# Design review: a nanobody against a Clostridium TIGR04540 family protein

Target, a TIGR04540 family protein from Clostridium: MNNYILYPKSVVQLADEIKKLCDNYWQNNISADEVKKYIEIWARDTEFLFYNNEVKEESLNKSIKKIIGKKRINLIFTLLKK

Starting nanobody, numbered sequentially rather than by an antibody scheme: QVQLVESGGGLVQAGGSLRLSCAASGSSSSFAPMGWYRQAPGKQRDFLAVIGSYGLAEYADSVKGRFTISRDNAKNTAYLQMNSLKVEDTAVYYCAAQLRGKPFQYYWGQGTQVTVSS

In silico complex, binder last:
């Protein structure tokens, strides 16, 4: 399960990877820890994901929010809490 | 003010190895992903490898298994170990890096020539 682009070059490319990550979680293909790991990698090394590097919903890139949708946003922040 | 300087290029026989270095300077800020690209005459610049701040690497399929990227964050330096070199690896090799906090701003070195002879 290393089929994710670790260093996406565009907002759309990252959003598509996040969708794939969330969908794989719902399909029971990856663990909650794997989801958290990839989100943390992107948050640290992909500067356009979170405004001011603040890992919270209100700081999430607006175009990414729009592409991935509310259900995936809710999943991500539920998993990041524990 | 950011500068990337590549070194380690040269002439090598097919089957040989070279190690390239890319030293980044000009800011106290951390660098986010650092990567290597190459361009042969008359061709587009090709992605080779990239490594992020956690040390996780990605490779182009054409070099996977032969090339290894690494980085020394304390020195702001990335390395490309190239093994089992082929004539088709002949190119100018470029380092690229992104400064943390500056999305979509990439810095490029001037390149170092690698020539693989048969």
């Amino acid at each position: 399960m290393n089929n994710y682009i670790l260093y996406p070059k565009s907002v759309v490319q990252l959003a598509d990877e996040i969708k794939k990550l969330c969908d794989n979680y719902w399909q029971n293909n990856i663990s909650a820890d794997e989801v958290k790991k990839y989100i943390e990698i992107w948050a640290r090394d992909t500067e356009f994901l979170f405004y001011n590097n603040e890992v919270k919903e209100e700081s999430l890139n607006k175009s990414i929010k729009k592409i991935i949708g509310k259900k995936r946003i809710n999943l991500i922040f539920t998993l990041l809490k524990k | 003010q950011v500068q990337l300087v590549e070194s380690g290029g040269g002439l090598v026989q097919a089957g040989g190895s070279l190690r390239l270095s890319c030293a980044a300077s000009g800011s106290s800020s951390s660098f986010a992903p650092m990567g290597w690209y190459r361009q042969a005459p008359g061709k587009q610049r090709d992605f080779l490898a990239v490594i992020g701040s956690y040390g996780l690497a990605e490779y182009a399929d054409s070099v996977k298994g032969r090339f290894t990227i690494s980085r020394d964050n304390a020195k702001n330096t990335a390395y490309l170990q190239m093994n089992s070199l082929k004539v088709e690896d002949t190119a100018v090799y470029y380092c690229a890096a992104q400064l943390r906090g500056k999305p979509f701003q990439y810095y490029w070195g001037q390149g170092t020539q690698v020539t693989v002879s048969s």

Every structure and binding outcome described here was computed, and none was measured experimentally.

## CDR1, CDR2 and the target's Y7

The first variant combined A32G in CDR1 with V50F in CDR2. A32 had only grazed target D45, while V50 rested against target Y7. Relative to the starting design, the pair strengthened the predicted association, and it became the baseline. F50 kept the contact with target Y7 and reached K9, while G32 had no lasting partner. Binder F104 gained target K9 and S10, and binder Y106 also met K9, although binder P33 and S53 let go of target D45. The larger ring may have filled this surface better, but neither mutation was tested alone.

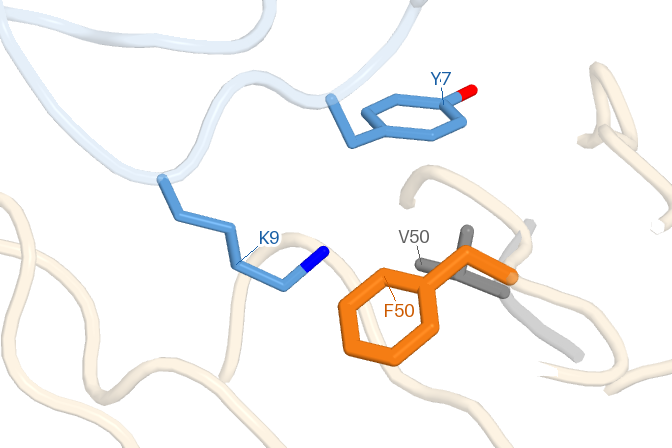
V50F beside target Y7 and K9, with the old side chain gray, the new one orange and target residues blue. These views use one predicted model apiece and draw its polar contacts as dashes; only those that persist from model to model count as bonds in the text.

The next variant paired the reversion F50V with Y54R. F50 had lain against target Y7 and K9, and Y54 against target R44. The computed verdict was detrimental, and the baseline stood. No reliable pose emerged. A smaller side chain at position 50 or a positive charge beside the target's arginine could have contributed, but the two could not be separated.

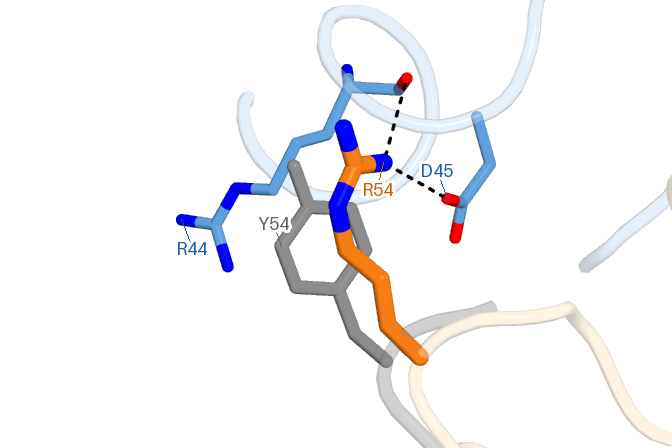
Y54R with target R44 and D45.

P33M replaced a CDR1 proline that sat against target Y7. The binder with this mutation was predicted to underperform the baseline by a wide margin. It could not be placed on the target with confidence. Proline is compact and restrains the backbone, so a long, flexible methionine may have crowded the site or loosened the loop.

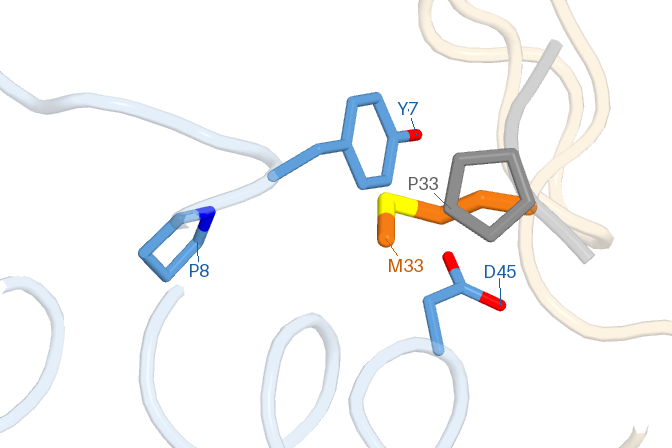
P33M with target Y7, P8 and D45.

Y54R returned alongside E58I. Y54 had contacted target R44, while E58 lay along target I5, L6 and Y7 and hydrogen-bonded to the L6 backbone. The pair seemed inconsequential for predicted binding and was not kept. The pose shifted, however: I58 met target K37, Y38 and I41, and R54 lay against target R44 despite their like charges. Binder G35 and Y37 engaged target Y7 as binder P33 and G52 released it. The new contacts may have offset those lost, so the tie did not show that either mutation suited the earlier pose.

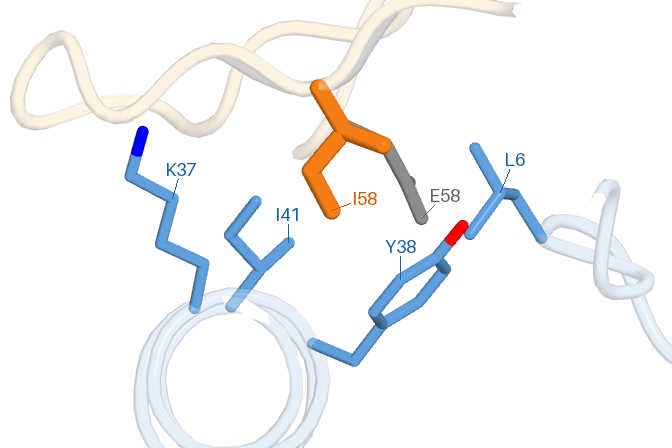
E58I with target L6, K37, Y38 and I41, the old binder laid onto the new pose.

I51L and G52D changed adjacent CDR2 residues. I51 had scarcely reached target Y7, whereas G52 hydrogen-bonded to it through the backbone. The sequence containing both was modelled as binding far more loosely, and its placement was uncertain. Aspartate probably brought bulk and charge to a spot suited to glycine's close approach, although the leucine may have shared the blame.

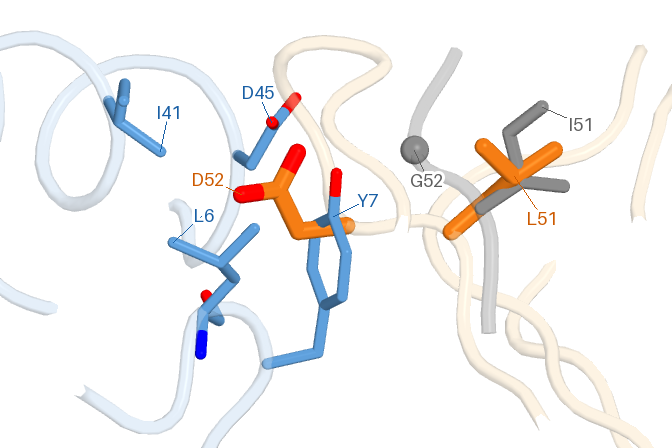
G52D and I51L laid onto the earlier design's pose, with target L6, Y7, I41 and D45.

## CDR3, CDR2 and the target's R44 to F48 stretch

G101T altered a CDR3 glycine that had made a backbone hydrogen bond to target E47. Relative to the baseline, it strengthened the computed association and was carried forward. T101 itself only brushed target E47, but binder P33 regained its contact with target D45, and binder S53 its hydrogen bonds to that residue. The benefit was probably indirect, with the less flexible threonine favoring a loop shape that seated CDR1 and CDR2 better.

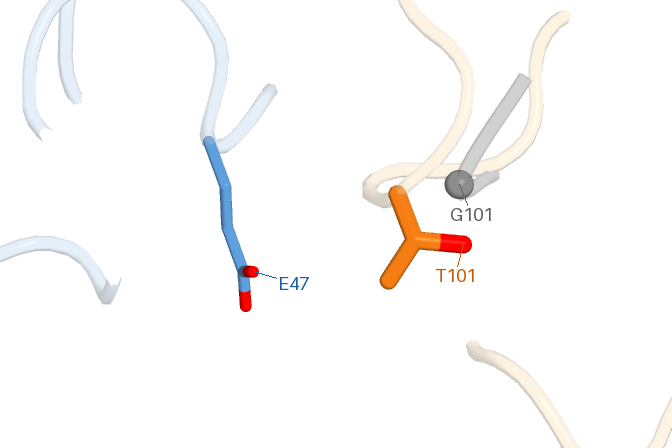
G101T with target E47.

I51V came together with R100H. I51 had remained marginal to target Y7. R100 had formed a salt bridge with target E47, leaned on D45, and hydrogen-bonded to target N53 and the backbones of R44 and E47. The prediction judged this variant detrimental. H100 contacted target D45, T46, E47 and N53, but lacked the salt bridge and the bond to R44, while V51 stayed peripheral. Losing arginine's reach and charge was a plausible cost, though the valine could also have mattered.

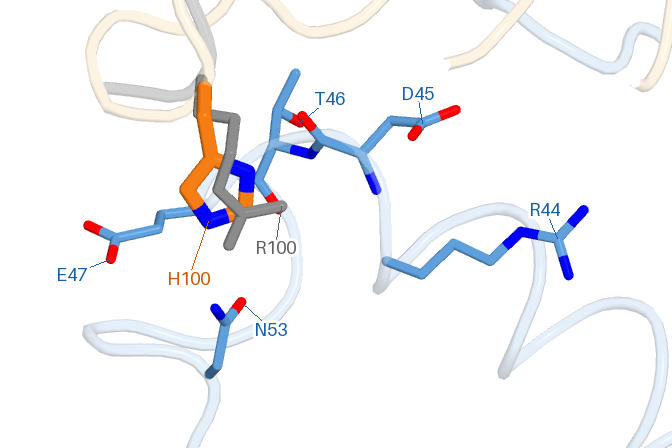
R100H among target R44, D45, T46, E47 and N53.

Q98S shortened a CDR3 residue that had only skimmed target T46. The resulting binder roughly matched the baseline in predicted binding and was not adopted. S98 had no persistent target contact, and binder F50 picked up target K9. The glutamine apparently contributed little in this background.

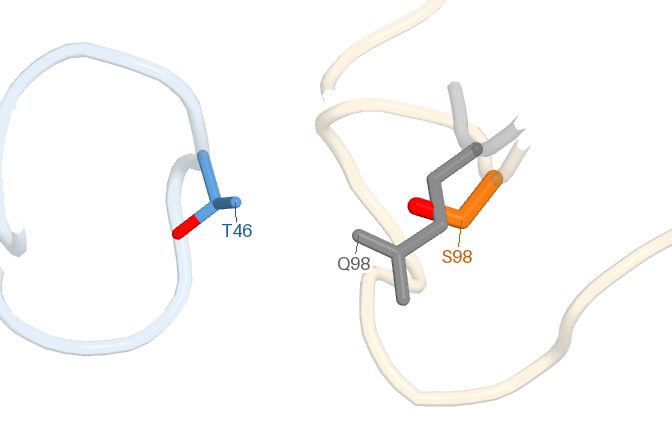
Q98S with target T46.

S53V in CDR2 was combined with P103F in CDR3. S53 had hydrogen-bonded to target D45 through both side chain and backbone, and P103 had rested on target T46 and F48. Placed in the baseline, the pair appeared highly favorable to predicted binding, and both mutations were kept. V53 retained the backbone bond and pressed against target D45, while F103 hardly met target F48. Binder T101 now made backbone-to-backbone hydrogen bonds with target E47 and F48, and binder K102 reached target Y51. Binder R100 gave up its bonds to target N53 and the E47 backbone. The new backbone pairing may explain the gain, which could not be assigned to either mutation.

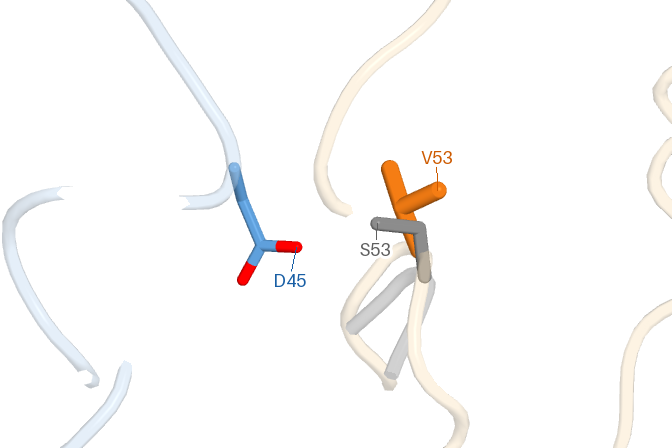
S53V with target D45.

## The target's I5 to K9 loop and the supporting binder residues

The next variant carried P33A and Y106F. P33 had touched target Y7 and D45, while Y106 lay against target K9 and hydrogen-bonded to the backbones of Y7 and P8. This sequence was predicted to bind more loosely than the baseline. A33 kept only target Y7, and F106 only target K9. Phenylalanine lacks the hydroxyl that made those hydrogen bonds, a likely cost, although the lost proline contact could also have counted.

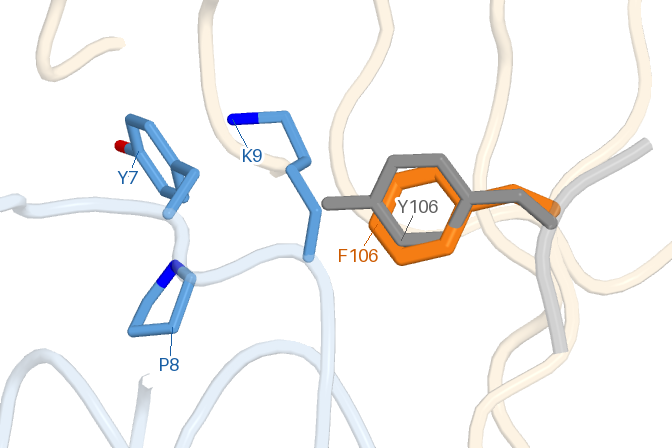
Y106F with target Y7, P8 and K9.

E58Y was paired with L99E. E58 had run alongside target I5, L6 and Y7, hydrogen-bonding to the backbones of the latter two, and L99 had lightly touched target T46. Relative to the baseline, the pair greatly weakened the modelled association and left no trustworthy pose. Tyrosine may have been unable to reproduce glutamate's hydrogen bonds, and E99 may have been unwelcome near the target's acidic D45 and E47.

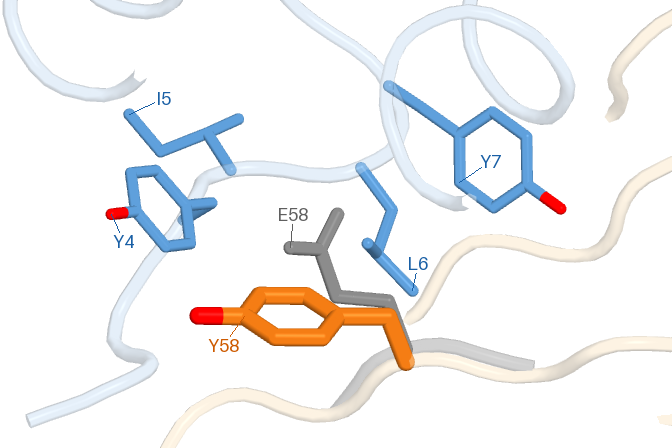
E58Y laid onto the earlier design's pose, with target Y4, I5, L6 and Y7.

I51S put a small polar residue in place of an isoleucine that had minimal contact with target Y7. The computed verdict was detrimental. S51 was equally peripheral, so the contacts did not explain the result. Isoleucine here commonly sits against a nanobody's own core and may have helped hold CDR2 in shape.

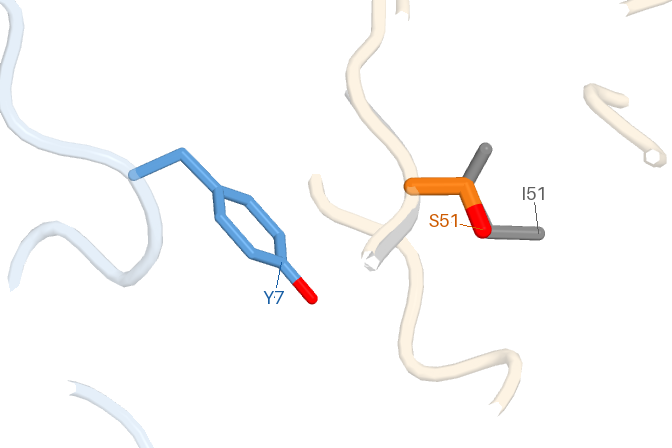
I51S with target Y7.

## Backbone contacts along CDR2 and CDR3

F50V and T101G together restored two starting residues. F50 had leaned on target Y7, and T101 had paired with the backbones of target E47 and F48. The binder with both was expected to fall far short of the baseline. V50 still touched target Y7, but G101 kept only a backbone bond to target E47, and binder P33 and V53 lost target D45. Disrupted CDR3 pairing was a likely cause, though this variant alone could not apportion the loss.

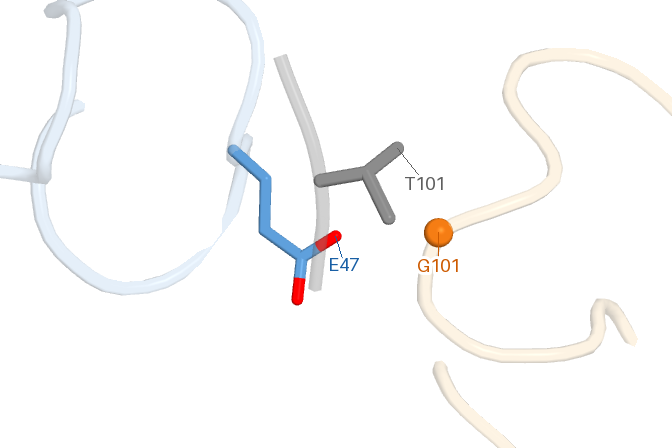
T101G with target E47.

E58P removed the glutamate that had contacted target I5 and bonded to the backbones of target L6 and Y7. In the baseline, it appeared strongly unfavorable to predicted binding, and no dependable pose was found. Proline's side chain cannot accept hydrogen bonds, and its ring may also have distorted the binder's strand.

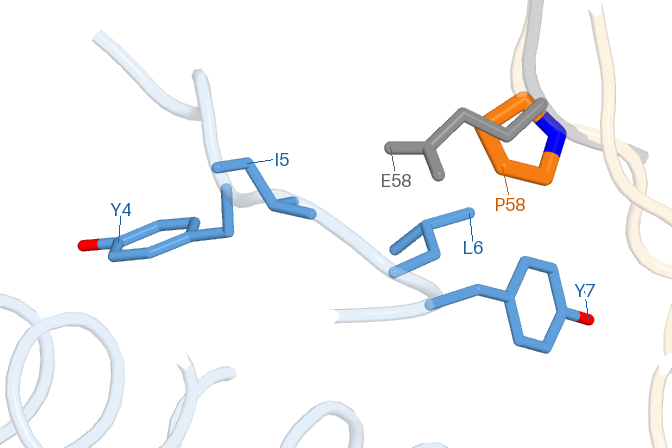
E58P laid onto the earlier design's pose, with target Y4, I5, L6 and Y7.

E58A trimmed the same glutamate, beside target I5 to Y7, to a methyl side chain. The sequence containing it bound far more loosely in the prediction. A58 still touched target L6 and Y7, but the hydrogen bonds and the I5 contact were gone. Binder T101 also lost its pairing with target E47 and F48, while binder F104 gained target L14. This suggested that the carboxylate anchored the pose, with effects reaching as far as CDR3.

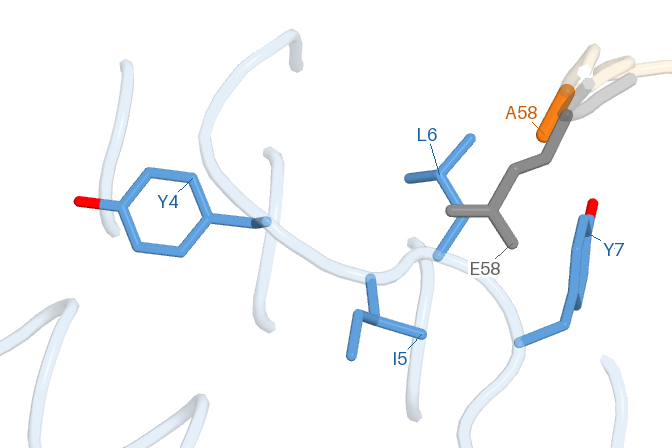
E58A with target Y4, I5, L6 and Y7.

E58L was then tried with K102R. E58 had held the backbone of target L6 and Y7, and K102 had lain against target E47 and Y51. Relative to the baseline, the predicted association was much weaker, with no well-defined pose. Leucine offers similar bulk without a hydrogen-bond acceptor, which fitted the alanine result, although K102R was not isolated. The earlier tie with isoleucine at position 58 had involved a different background and a shifted pose.

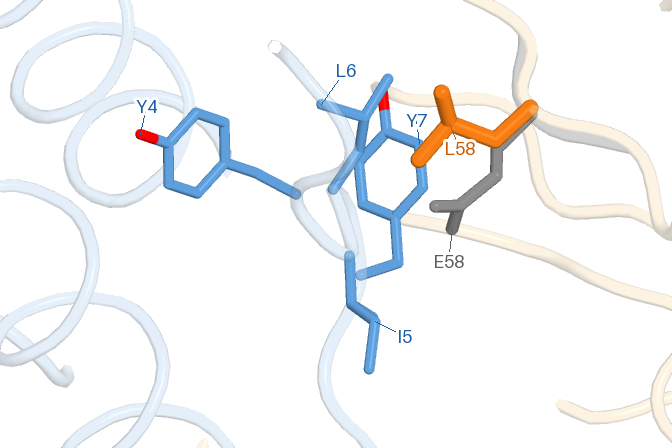
E58L laid onto the earlier design's pose, with target Y4, I5, L6 and Y7.

T101G was next made alone, replacing the threonine whose backbone had paired with target E47 and F48. The computed verdict was severely detrimental. G101 retained a backbone bond to target E47, and binder P33 and V53 again lost target D45. A salt bridge from binder R100 to target E47 and a contact from binder F103 to target F48 did not compensate. This reversion therefore sufficed for a large loss without F50V, supporting the idea that threonine organized the loop.

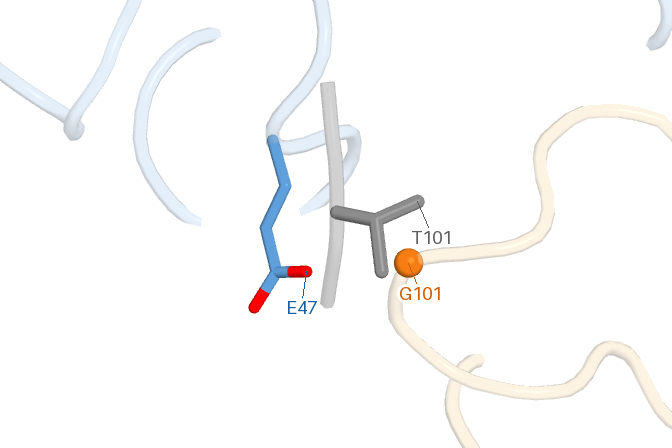
The single mutation T101G with target E47.

G52P was combined with L99F. G52 had made a backbone hydrogen bond to target Y7, and L99 had only grazed target T46. The binder with this pair was predicted to underperform the baseline badly and could not be confidently positioned. Proline has no amide hydrogen and allows few backbone angles, so it probably disturbed the close approach to target Y7, though an effect of L99F was not excluded.

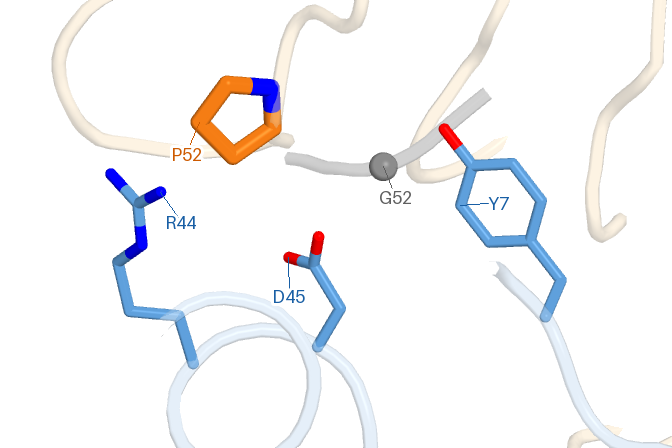
G52P with target Y7, R44 and D45.

## The whole interface

The best design came from the S53V and P103F variant and carried A32G, V50F, S53V, G101T and P103F. It was predicted to bind far better than the starting nanobody, with a confidently modelled interface.

Final sequence: QVQLVESGGGLVQAGGSLRLSCAASGSSSSFGPMGWYRQAPGKQRDFLAFIGVYGLAEYADSVKGRFTISRDNAKNTAYLQMNSLKVEDTAVYYCAAQLRTKFFQYYWGQGTQVTVSS

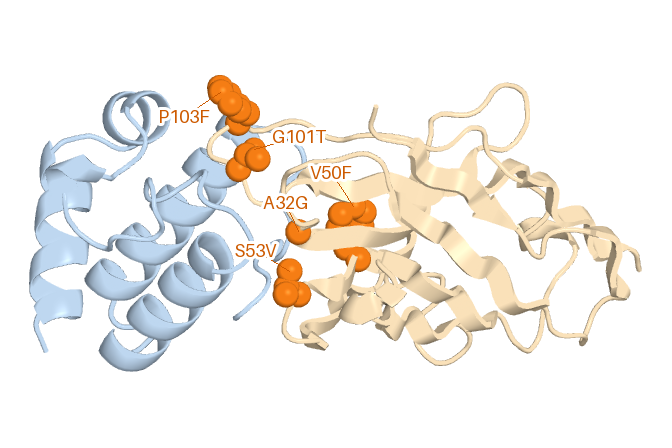
The final complex, with the target pale blue, the binder pale orange and side chains that differ from the start as orange spheres.

The predictions favored a binder that hydrogen-bonded to the backbone of two target loops. Along target I5 to V11, they preferred a carboxylate at binder position 58 and compact residues, G52 and P33, beside target Y7. Binder F50, L56 and F104 supplied nonpolar surface, and binder Y106 offered a hydroxyl to the target backbone, although none of these was tested alone.

Along target R44 to F48, they favored threonine over glycine at binder position 101, where the backbone paired with target E47 and F48. Binder V53 against target D45 was favored jointly with binder F103. The ring of binder Y54 covered target R44, the long binder R100 reached the backbone of target R44 and D45, and binder K102 lay against target E47 and Y51.

The clearest predicted liabilities were alanine or proline at binder position 58, glycine at 101, methionine at 33 and, less severely, serine at 51. Paired mutations also argued, with less certainty, against leucine or tyrosine at 58 and against replacing binder G52, R100 or Y106.